# A minibinder against a GNAT-family acetyltransferase

An arginine on a helix of the target, a GNAT-family acetyltransferase, stood out at this site, meeting both acidic and hydrophobic side chains from the helix of a 66-residue minibinder. Each effect below was judged from a modelled interface, so structures and outcomes alike were computed, not measured.

Target sequence: MLETPRLILRQWEAKDRAPFAALNADSDVMRFFPAPLQKAESDNLVDRFSEGIAARGWGFWAVELKETHQFVGCVGLHPQPDKFHFSPCTEIGWRLAKAYWHQGVALEAAEACLTFAFEELALSEVVSFTSVLNTPSEKLMIRLGMNKAEEFVHPALPSAHRLAQHVLYRLCR

Starting binder: QLDTGGFRIEIVRRDDVYKVYMYLRDEESDEWLEMGSFEVKADDSEATLEEAREEAREEFLDYLEQ

Here is the predicted structure of the unmutated complex.
Amino acid sequence: MLETPRLILRQWEAKDRAPFAALNADSDVMRFFPAPLQKAESDNLVDRFSEGIAARGWGFWAVELKETHQFVGCVGLHPQPDKFHFSPCTEIGWRLAKAYWHQGVALEAAEACLTFAFEELALSEVVSFTSVLNTPSEKLMIRLGMNKAEEFVHPALPSAHRLAQHVLYRLCR
Amino acid sequence: QLDTGGFRIEIVRRDDVYKVYMYLRDEESDEWLEMGSFEVKADDSEATLEEAREEAREEFLDYLEQ
Repeated sequence: MLETPRLILRQWEAKDRAPFAALNADSDVMRFFPAPLQKAESDNLVDRFSEGIAARGWGFWAVELKETHQFVGCVGLHPQPDKFHFSPCTEIGWRLAKAYWHQGVALEAAEACLTFAFEELALSEVVSFTSVLNTPSEKLMIRLGMNKAEEFVHPALPSAHRLAQHVLYRLCR
Repeated sequence: QLDTGGFRIEIVRRDDVYKVYMYLRDEESDEWLEMGSFEVKADDSEATLEEAREEAREEFLDYLEQ
């Protein structure tokens, strides 16, 4: 569990499934994926994130707003052992419900995750990557102090696909 | 195969391997995008086929969590 002035980053609970499914079905939230998710797909992600946190003590956390106890989205760290030419690495990522955009929530949560990664996990580096079209996420990477490293074609997508080109950012300890 | 609308698995036996093809639904084009493929040693057991399907499902979920 991580805590910030406004947020709790915690283990997933059954009550998180419905609001997480809602954000994963939102076409604006999911515009940089080939399709929004169906409920079964979203629930499978909750199970994976929950199991990862149980096994490691860290992962993609459920983010809760302290004041209202409302689910905000997910922010966290994920091991990337072997899928990319830059693997192995530890990735930081975020996905928030639209209601919480533009309020500094992702920045606040991500900064706490980076502190945890460098201080508690003693990592030497954290990476983040996204579609080159995802300008809002790229701007957040820059605000976190990360540096652009390269562009690459995502291995899960055909190279000609509109979402195939990605950008990689790195932050060293 | 996952019981979802966004992922498709096709398994073909070629000699002593199963070739496992994975596809993602692209809502914008209404097409299935080839996500990639991998091979596993084939035998006559249903357990090997189910393990191959589970590995493919893990690849799909790995992509979705990014």

Each mutant carried replacements in the binder and was compared with its parent, the incumbent, meaning the best design up to that point.

## The strands and the helix tip

There was reason to expect that D26V made binding to the target much weaker. Binder D26, on the second strand, had lain against target H161 and hydrogen-bonded to it. Valine's side chain cannot make that bond, which may be why the mutant could not be placed reliably.

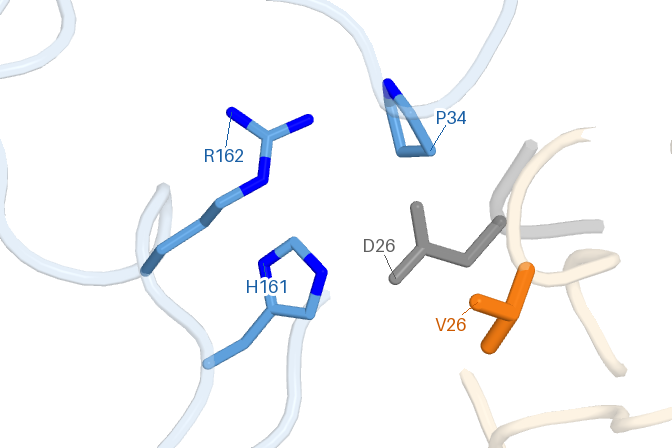
D26V laid onto the earlier pose near target P34, H161 and R162, with the old side chain gray, the new one orange and target residues blue. Only one of the repeated predictions is pictured each time, with dashes for its possible hydrogen bonds; some don't hold up in repeat predictions, and the text doesn't count them.

Under L64A and Q66N together, predicted affinity fell steeply, and no dependable pose emerged. Binder L64 had rested on target L37 and L45, while binder Q66 met target F129 and hydrogen-bonded to H154. The shorter side chains may have fallen out of reach, though their effects could not be separated.

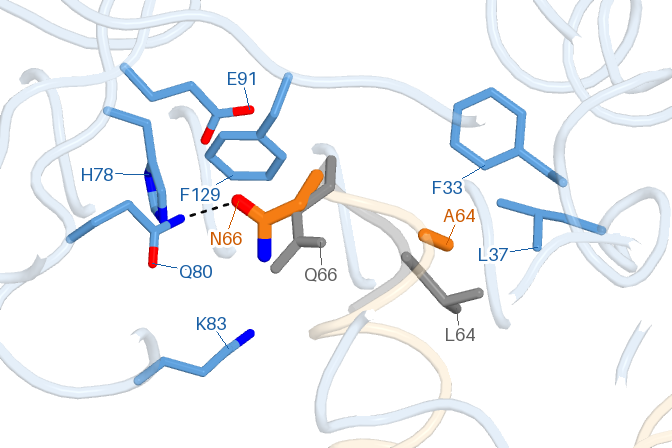
L64A and Q66N among target F33, L37, H78, E91 and F129.

Binding with M35R was predicted to worsen sharply. Binder M35, on the third strand, had sat against target A156, and the mutant's placement was uncertain. A charged group probably suited this small nonpolar patch poorly.

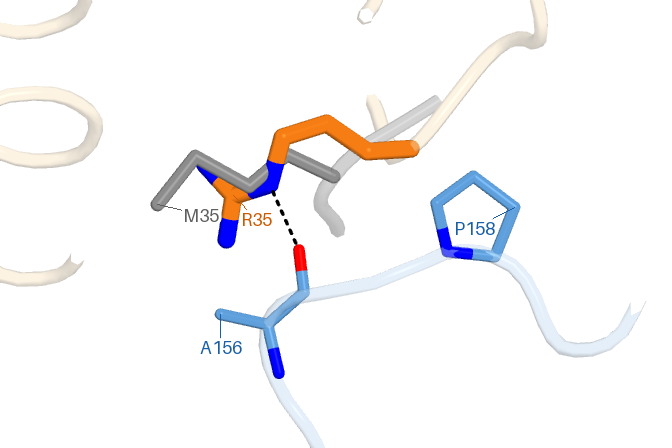
M35R beside target A156 and P158.

## The helix face and the N-terminal loop

The change to L2F and Y63F left the binder's modelled hold about as tight as before. The ring at binder position 63 stayed on target P34, H154 and A156 and exchanged F33 for L157, suggesting that the tyrosine hydroxyl was dispensable. Binder position 2 lost only a glancing contact with target N44. The pair was not kept.

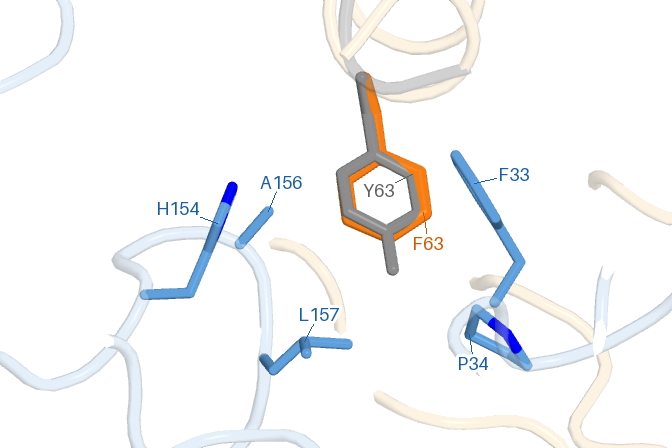
Y63F among target F33, P34, H154, A156 and L157.

All told, the mutant with T4H and D62E was predicted to bind far more weakly. Binder T4 had hydrogen-bonded to target E41, whereas histidine only grazed E41 and Q38. On the binder's helix, the longer acid at 62 formed its salt bridge with target K83 instead of R48. Either shift could have been responsible.

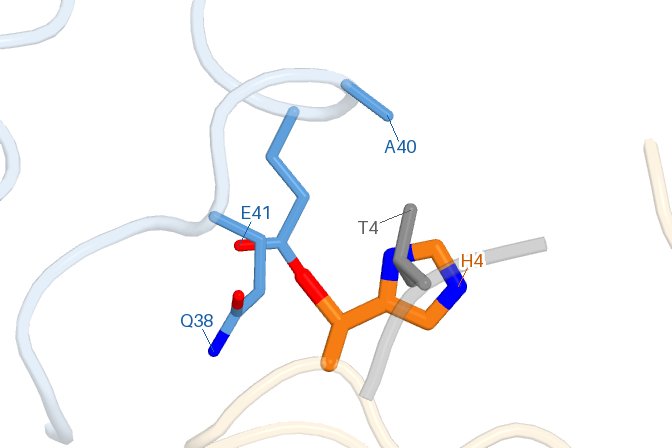
T4H near target Q38, A40 and E41.

For E65A, the predicted consequence was improved binding. Binder E65 had formed a salt bridge with target R48, hydrogen-bonded to H78 and pressed against F49 and H78. Alanine kept only the F49 contact. Burying a carboxylate beside an aromatic ring may have cost more than those polar bonds repaid. This mutant became the incumbent.

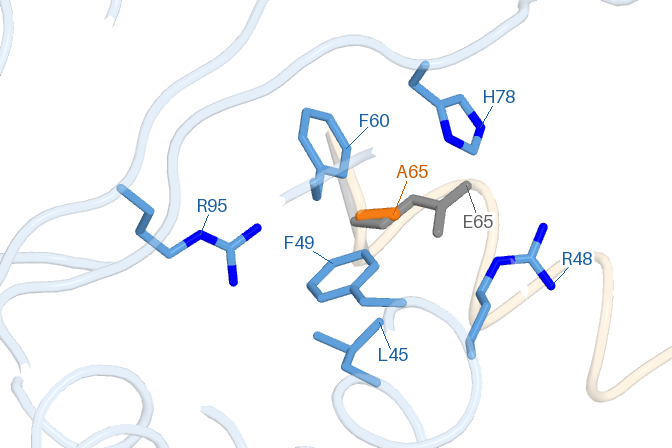
E65A among target L45, R48, F49 and H78.

There was reason to expect much weaker binding from E59D with Y63V, for which no trustworthy pose was found. Binder E59 had paired with target K83, and binder Y63 had spanned the target loops bearing P34 and H154. A shorter acid might miss the lysine, and valine covers less surface than a ring, but neither was tested alone.

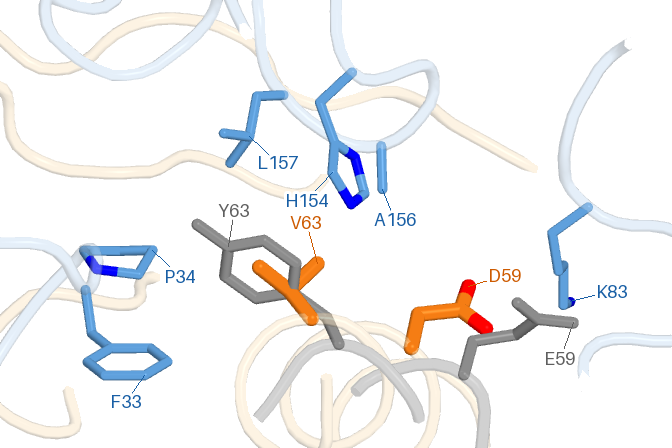
E59D and Y63V with target F33, P34, K83, H154 and A156.

## The hairpin and its neighbours

Under L33I and F60L, computed affinity held roughly steady. Binder I33 met target P34, P158 and H161 just as leucine had. Binder L60 only brushed target E41, which gained a contact with binder L64 and lost its hydrogen bond to the backbone of binder G6. These conservative hydrophobic replacements seemed tolerable together, but were not carried forward.

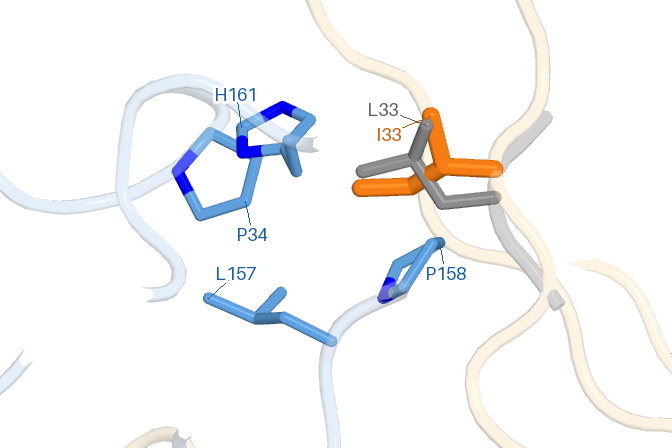
L33I beside target P34, L157, P158 and H161.

Binding with E28P and E34S worsened greatly in the prediction, leaving the pose unresolved. Binder E28 had formed a salt bridge with target R162, while binder E34 only skimmed target A156 and P158. Proline removed a charge and may have distorted the loop, although a contribution from the serine could not be excluded.

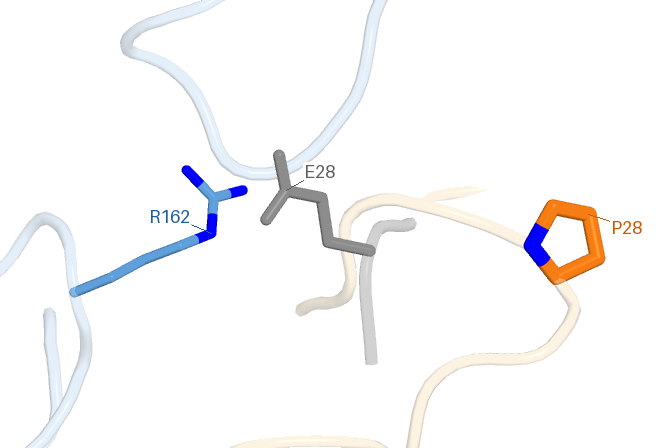
E28P laid onto the earlier pose beside target R162.

With the change R25Y, the expected hold on the target was far looser. Binder R25 had made only marginal contact with target P34 and A35. In the mutant, its backbone hydrogen-bonded to target H161, while binder D26 lost its own bond to H161 and its salt bridge to target R162. New contacts from binder D26 and E27 to that arginine apparently did not compensate.

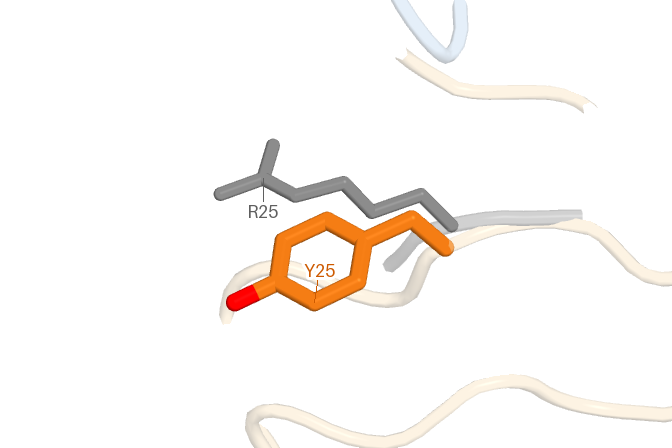
R25Y with the old binder laid onto the new pose and no target residue close enough to draw.

## The C-terminal region and the third strand

Overall, the Q66W mutant was predicted to bind much more weakly. Tryptophan lay against target E91 and hydrogen-bonded to it, giving up glutamine's contacts with target F129 and H154. Binder L33 also came off target P34. The bulky indole probably could not fit where glutamine had.

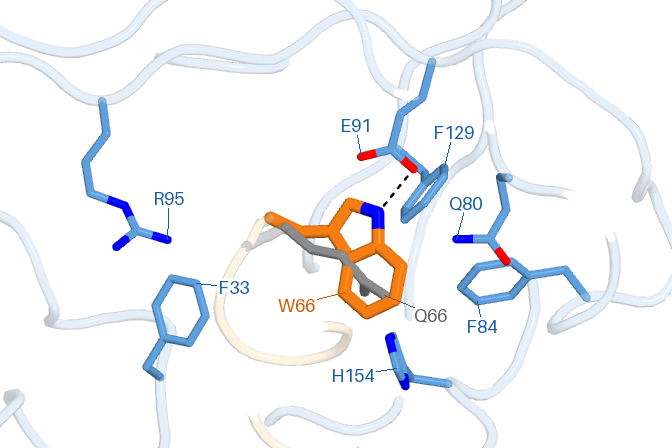
Q66W among target F84, E91, R95, F129 and H154.

In the case of M35L, modelled binding worsened greatly. Leucine still touched target A156, and binder L24 gained a contact with target P34, so the contacts did not explain the loss. Since arginine had also fared badly here, methionine's combination of flexibility and nonpolar character may have mattered.

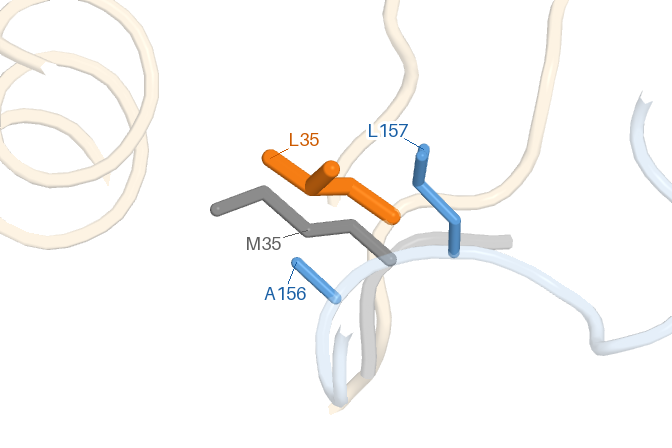
M35L beside target A156 and L157.

There was reason to expect that E58N with L64M made binding stronger. Binder N58 hydrogen-bonded to target R48 in place of a salt bridge. Binder M64 kept the contact with target L37 and the backbone hydrogen bond to R95, but reached F33 instead of L45. Binder E27 also settled against target P36. Flexible methionine may have fitted the hydrophobic patch better, though the credit belonged to the pair. Both replacements joined E65A in the incumbent.

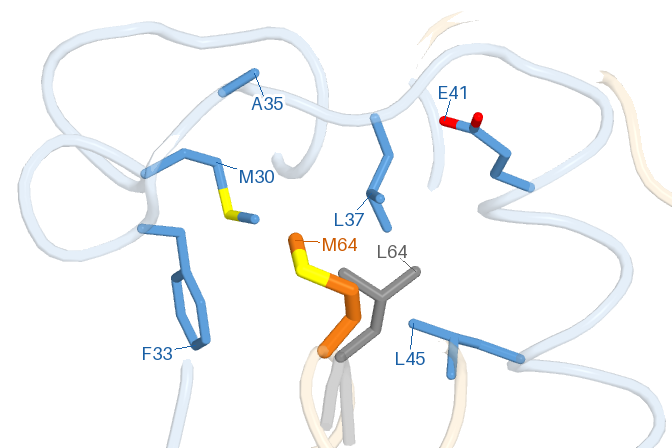
L64M among target M30, F33, L37 and L45.

## The loop contacts and the helix aromatics

Under G5P, predicted affinity went down. Neither residue made more than light contact, but neighbouring binder G6 lost its backbone hydrogen bond to target E41. Farther away, binder D26 traded its hydrogen bond to target H161 and salt bridge to R162 for other R162 contacts. Proline's rigidity may have shifted how the binder sat.

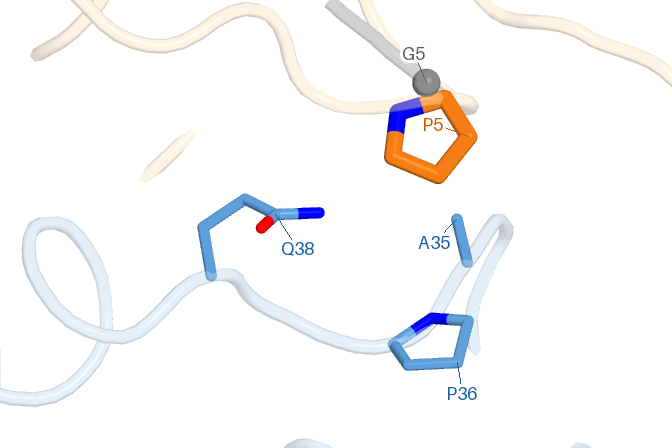
G5P near target A35, P36 and Q38, with the old binder laid onto the new pose.

Binding with R25V was computed to worsen severely. As with tyrosine, the binder's backbone at 25 took over the hydrogen bond to target H161, binder D26 lost its salt bridge to target R162, and binder G6 let go of target E41. Such similar results from dissimilar side chains suggested that arginine supported the pose indirectly.

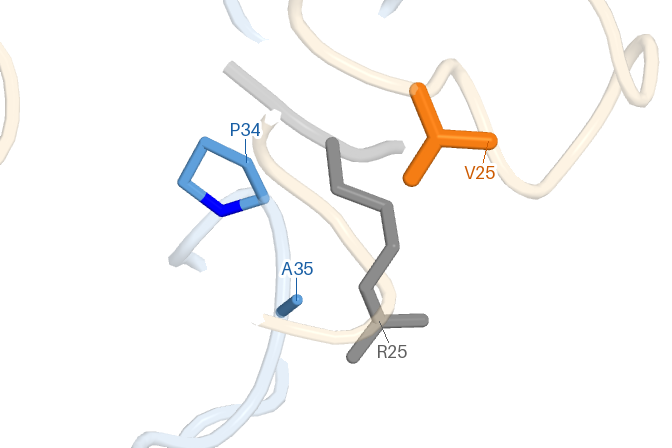
R25V near target P34 and A35.

The change to F60N and Y63N made the predicted hold far looser, with no convincing placement on the target. Binder F60 had leaned on target E41, and binder Y63 on target F33, P34, H154 and A156. Small polar amides probably could not replace that packing, though the share of each replacement was unknown.

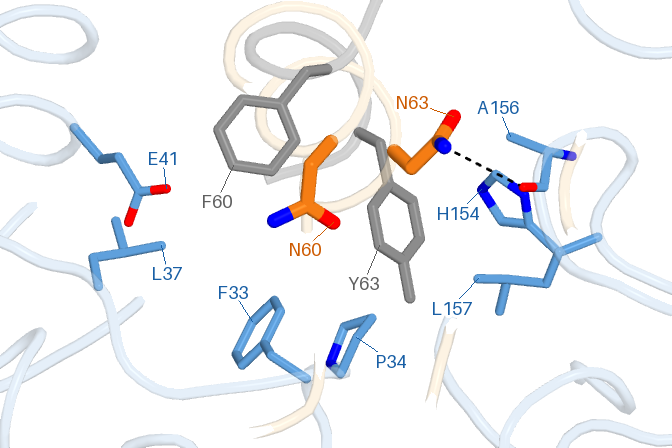
F60N and Y63N with target F33, P34, E41, H154 and A156.

All told, the mutant with L2H and Y63F was expected to bind about as well as the incumbent, which stayed in place. Binder position 2 lost its contact with target N44. Binder F63 kept all of tyrosine's partners and added target L157, again suggesting that the ring mattered more than the hydroxyl.

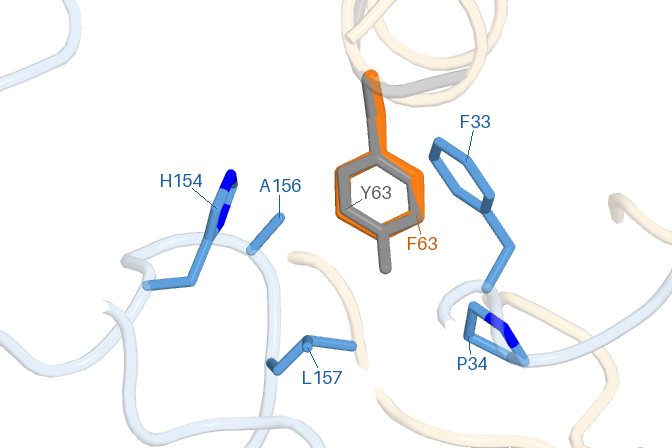
Y63F with target F33, P34, H154, A156 and L157.

## The whole interface

The best design carried E58N, L64M and E65A. It was predicted to bind far better than the starting binder, and its interface was modelled with confidence.

Final binder: QLDTGGFRIEIVRRDDVYKVYMYLRDEESDEWLEMGSFEVKADDSEATLEEAREEARNEFLDYMAQ

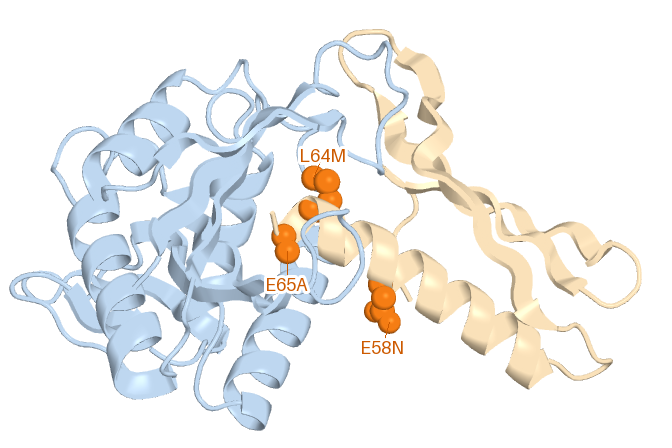
The final complex, with the target pale blue, the binder pale orange and side chains that differ from the start as orange spheres.

The predictions favored a binder helix ending in an aromatic ring at 63, between target P34 and H154, a long hydrophobic side chain at 64 against target L37, and alanine rather than glutamate at 65 against target F49. Methionine at 64 did best, in company with asparagine at 58. The favored designs also kept binder Q66 beside target F129 and H154, and binder E59 and D62 facing target K83 and R48.

On the binder's hairpin, the predictions favored R25, M35 and acids at 26 and 28 facing target H161 and R162. Binder positions 2, 33 and 60 appeared to allow some variation. The replacements to avoid were those that removed the ring at 63, put a bulky residue at 66, introduced proline into the contacting loops or disturbed the hydrogen bond from binder D26 to target H161, although the evidence on losing the ring and on proline at 28 came only from paired replacements.